Client: Which surface of the target does the binder cover?

Consultant: A mostly helical face of a DUF2225 domain-containing protein from Thermotogaceae, with hydrophobic patches among charged side chains. All structures and binding outcomes here are computed, not measured.

Client: These are the sequences.

Target: MPTFWKKSLVCLVCGTTFEAVRVFTDAIRIKDRDSDLKPTYEGVNYLLFQPITCPNCFYTTFEEDFGKPVKPEVLEKLKKLTAKLKNAVKIDLSENRTLKDGISIYTIMTAVYMLMEKPLKTAEAYLKLAWLYREFGSEEEEKKALKSALNFFLESYTKEALSDEQQAMVLFYLGEINRRLGNKKDAIKWFSQLIKTYGGSNSLYVKLARTQWQEVASEK

Starting binder: MKDFLRELLDMLAALLEAFRARGGDSSDDDDSLEALLTILAKFLQRLRSYPDDPTSAERRRRRRRDDDDDDDRRRRRRRRRRRRR

Each variant is compared with the incumbent, the best design so far. What do binder mutations F19L, L37M and L44A do?

Consultant: Predicted affinity falls sharply, and no reliable pose emerges. In the incumbent, F19 touches target L115, L37 meets K80, L81 and K84, and L44 nestles among V89, S104, T107 and I108. Alanine probably leaves that last site underfilled, but the mutations are not separated.

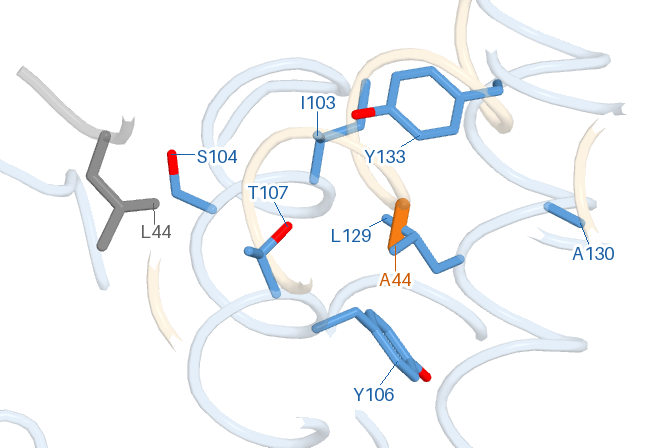
L44A overlaid on the incumbent's pose near target S104 and T107, with the old side chain gray, the new orange and target residues blue. Each close-up shows one of several predicted models, with close polar atoms joined by dashes; the text goes by what most predictions agree on, which may be fewer bonds.

Client: And L40N alone?

Consultant: A large predicted loss, with no dependable pose. L40 only grazes target L81, T107 and A111, yet these largely nonpolar surroundings may leave an amide short of hydrogen-bond partners.

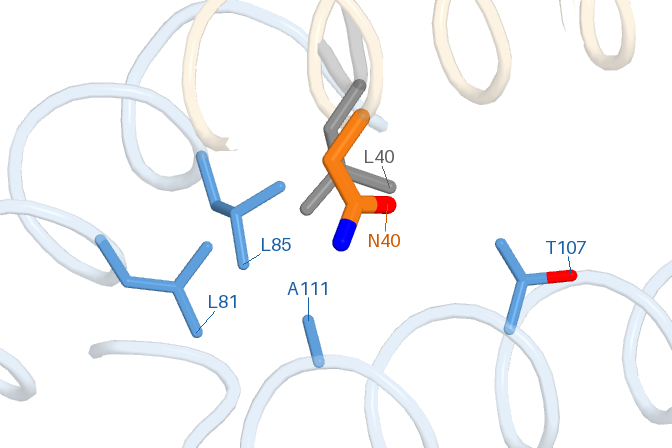
L40N with target L81, L85, T107 and A111.

Client: What about L37W, L47D and R61W?

Consultant: Predicted affinity decreases greatly, leaving the pose uncertain. Tryptophan may crowd L37's site, while aspartate puts charge where L47 meets target I103 and K100. Binder R61 has no steady contact to lose.

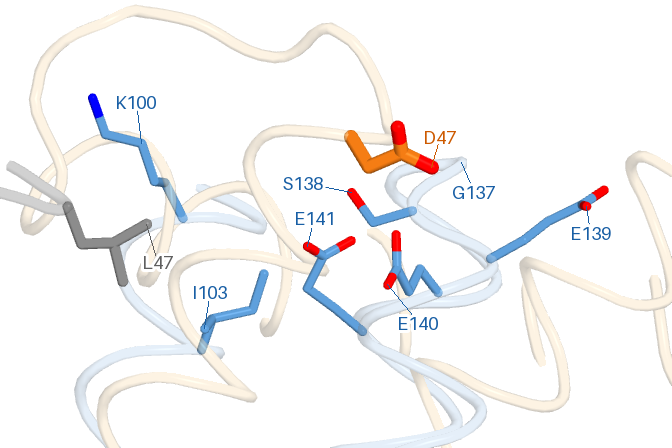
L47D overlaid on the incumbent's pose, with target K100 and I103.

Client: How do L16S, P54L and R65A fare?

Consultant: Predicted affinity falls. Position 16 trades contact with target M114 and Y126 for a hydrogen bond to S148, while 54 and 65 stay off the interface. The binder shifts, and its R6 loses a salt bridge to target E141. Lost hydrophobic contact may contribute in this setting.

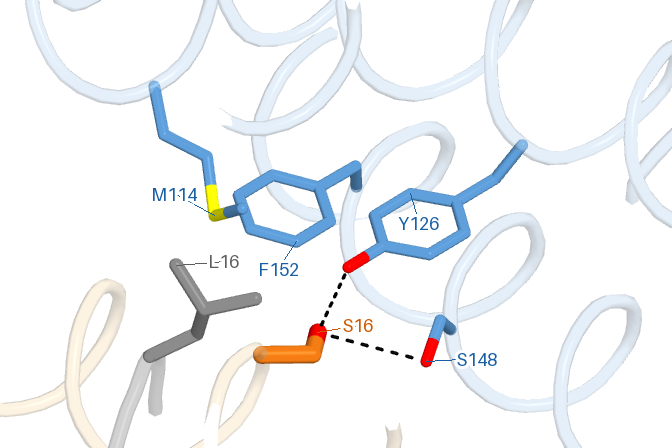
L16S with target M114, Y126, S148 and F152.

Client: What does L47F do?

Consultant: Predicted affinity rises, making this the incumbent. Phenylalanine keeps leucine's contacts with target K100 and I103 and also reaches F136, suggesting that the ring fills the site better. As the pose adjusts, binder F19 meets target M114.

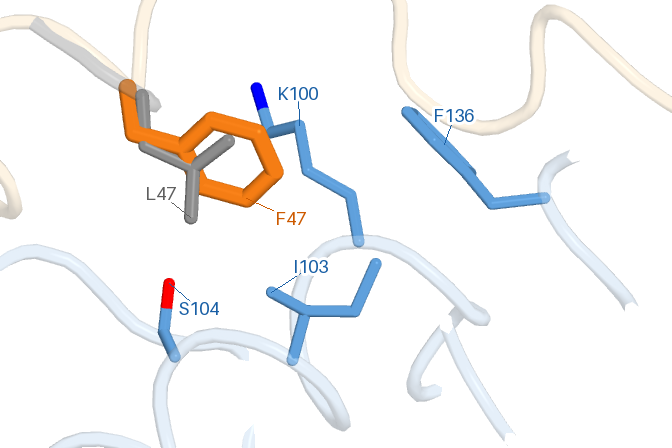
L47F with target K100, I103 and F136.

Client: And L16N, R20T and L37H?

Consultant: The predicted loss is large, and the binder cannot be placed reliably. Polar groups replace leucines lying against target M114, Y126 and F152 at position 16, and K80 and L81 at 37. Threonine also cannot reproduce R20's salt bridge to target E155. Any of these could matter.

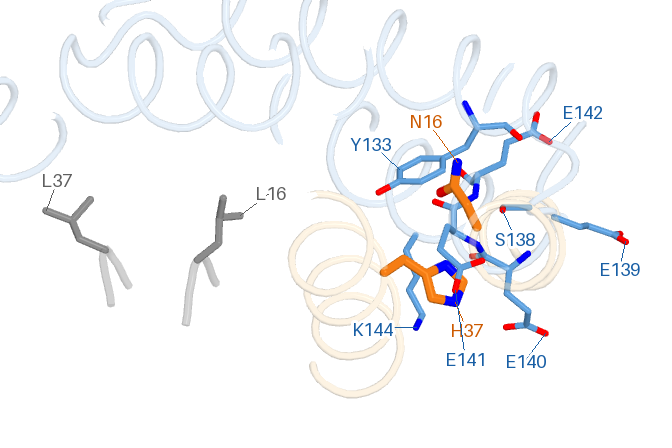
L37H and L16N overlaid on the incumbent's pose, with target Y133, E141 and K144.

Client: What happens with L37Y, L44E and Y50F?

Consultant: Predicted affinity falls steeply, without a trustworthy pose. Burying glutamate in L44's site beside target V89 and I108 is plausibly costly. However, L37 also grows bulkier, and Y50, beside target F136, loses its hydroxyl.

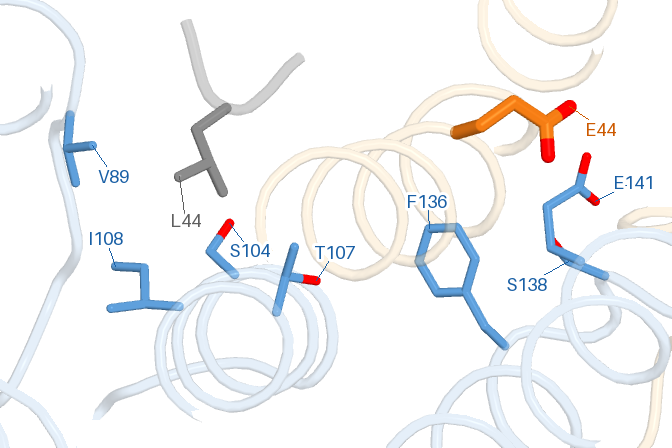
L44E overlaid on the incumbent's pose, with target V89, S104, T107 and I108.

Client: How about L12F, L16S and F43Y?

Consultant: A predicted gain, and all carry forward. F12 reaches target M114, where leucine had no steady contact. Y43 stays against T107 and adds a hydrogen bond to target Y133. S16 retains M114 but gives up Y126 and F152. Since L16S also appears in a losing variant, its companions may be compensating.

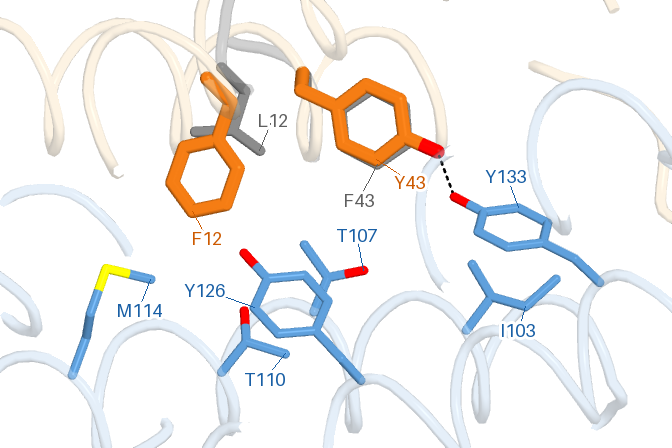
F43Y and L12F with target T107, M114 and Y133.

Client: What do T38L, R48K and Y50H give?

Consultant: Predicted affinity decreases. L38 touches target K84 but loses threonine's hydrogen bond to it. K48 swaps a backbone hydrogen bond with target K100 for a salt bridge to D101. H50 keeps its backbone bond to K100 but leaves F136. The new bridge apparently cannot offset the losses.

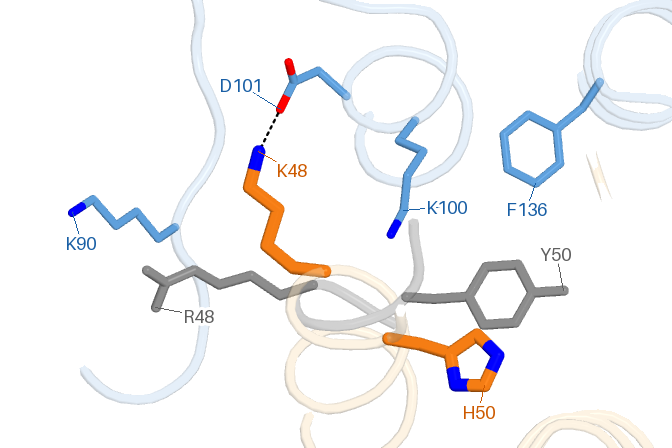
R48K and Y50H with target K100, D101 and F136.

Client: And E34D, L37I and F47L?

Consultant: The result is a predicted loss. The shorter D34 drops the salt bridge to target K84, and binder T38 loses its bond there too. I37 preserves leucine's contacts, while L47 keeps I103 but loses K100, consistent with the earlier preference for phenylalanine.

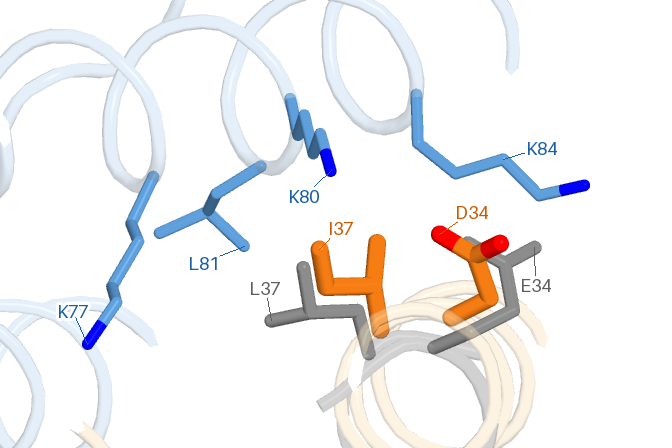
L37I and E34D with target K80, L81 and K84.

Client: What about D10K, E17H and R20H?

Consultant: Predicted affinity decreases markedly. D10's salt bridge to target K144 disappears, and H20 touches N151 instead of F152 and E155. H17 has no steady partner, and binder R6 detaches from target E140 and E141. Disrupted charge pairing along the first helix is a likely cause.

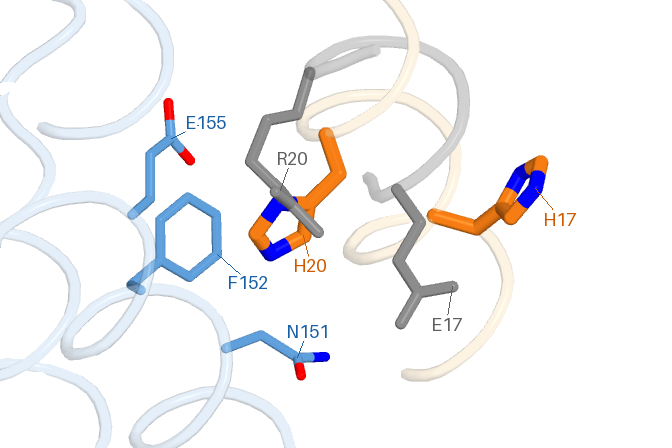
R20H and E17H with target N151, F152 and E155.

Client: And E17W by itself?

Consultant: Predicted affinity falls a long way. Tryptophan rests against target N151, which glutamate only brushes, while the pose shifts and binder R6 loses some contact with E141. These changes do not explain so large a drop.

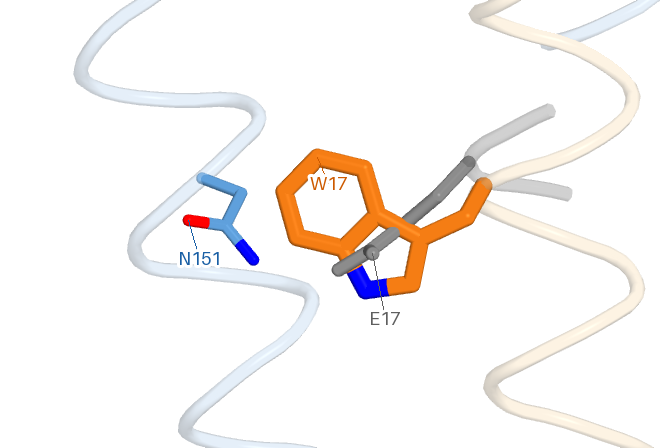
E17W with target N151.

Client: How do F19M, S49A and Y50A compare?

Consultant: They bring a large predicted loss. M19 loses target L115, and A49 gives up a faint touch on K100. A50 keeps the backbone bond to K100 but no longer reaches F136. Binder R6 also leaves E140 and E141. The missing rings may have steadied the pose.

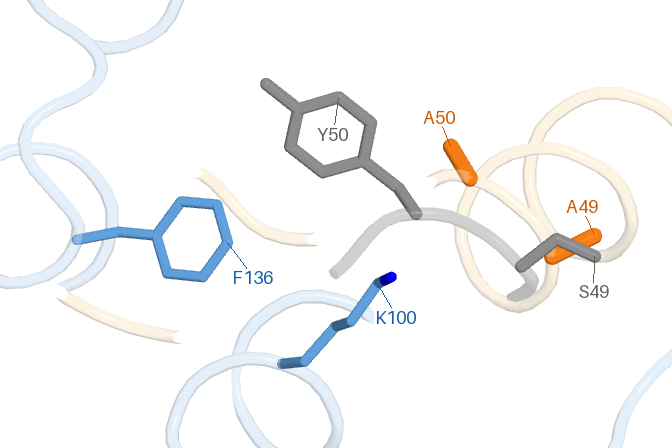
Y50A and S49A with target K100 and F136.

Client: What comes of A13F, R20Y and A41V?

Consultant: Predicted affinity increases, and this variant becomes the incumbent. Where alanine had no steady contact, F13 meets target Y126, L129, K144 and A145. Y20 gives up the E155 salt bridge but spreads across M114, E117, F152 and E155. V41 stays against K84. Broader aromatic packing probably helps, though no mutation is isolated.

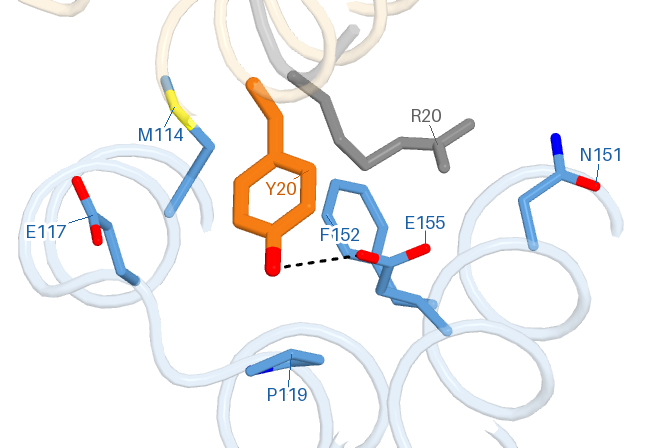
R20Y with target M114, E117, F152 and E155.

Client: And E17S, F19R and R84N?

Consultant: Predicted affinity falls. In this incumbent, E17 hydrogen-bonds to target S148 and N151, bonds that serine loses. R19 keeps M114 but leaves L115 and brings positive charge near target K77, which may repel it. Binder position 84 has no steady contact either way.

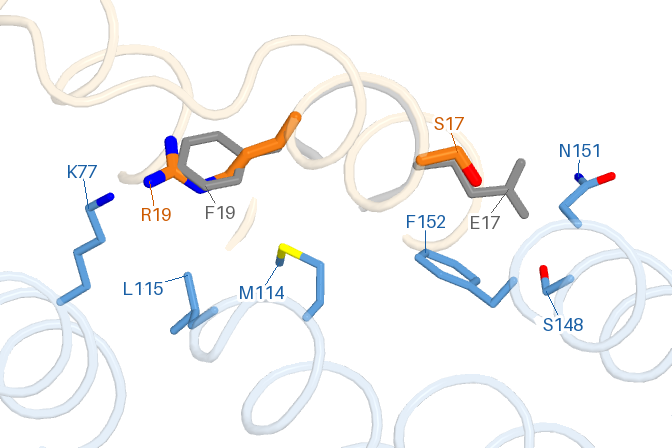
F19R and E17S with target K77, L115, S148 and N151.

Client: Which design is best overall?

Consultant: The one carrying L12F, A13F, L16S, R20Y, A41V, F43Y and L47F. Its predicted affinity is far above the start's, and its modelled interface is confident.

Final binder: MKDFLRELLDMFFALSEAFYARGGDSSDDDDSLEALLTILVKYLQRFRSYPDDPTSAERRRRRRRDDDDDDDRRRRRRRRRRRRR

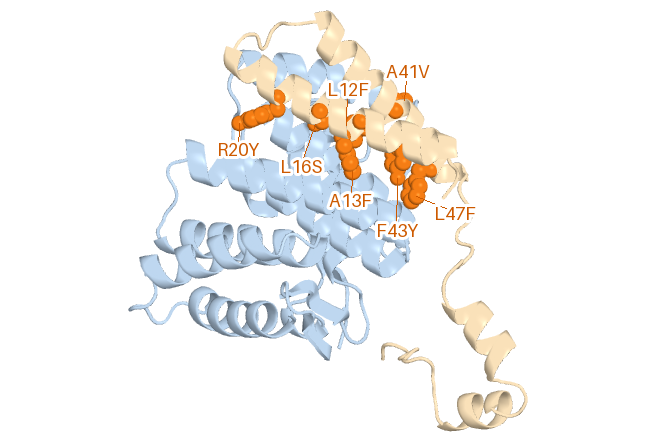
The final complex, with the target pale blue, the binder pale orange and mutated side chains as orange spheres.

Client: So what does this target want from a binder?

Consultant: The predictions favor two helices with hydrophobic, often aromatic faces. On the first, that means F12 against target T107 and A111, F13 against Y126 and L129, F19 against M114 and L115, and Y20 against F152. On the second, they favor leucines at 37, 40 and 44, Y43 bonding to target Y133, and F47 reaching F136 alongside the loop's Y50.

Polar partners complete the interface: binder R6 with target E140 and E141, D10 with K144, E17 with S148 and N151, and E34 with K84.

The predictions argue against polar or charged replacements at 40, 44 and 47, tryptophan at 17, losing the rings at 19 and 50, and reversing D10's charge. Only L40N, L47F and E17W appear alone, so the other preferences are less certain.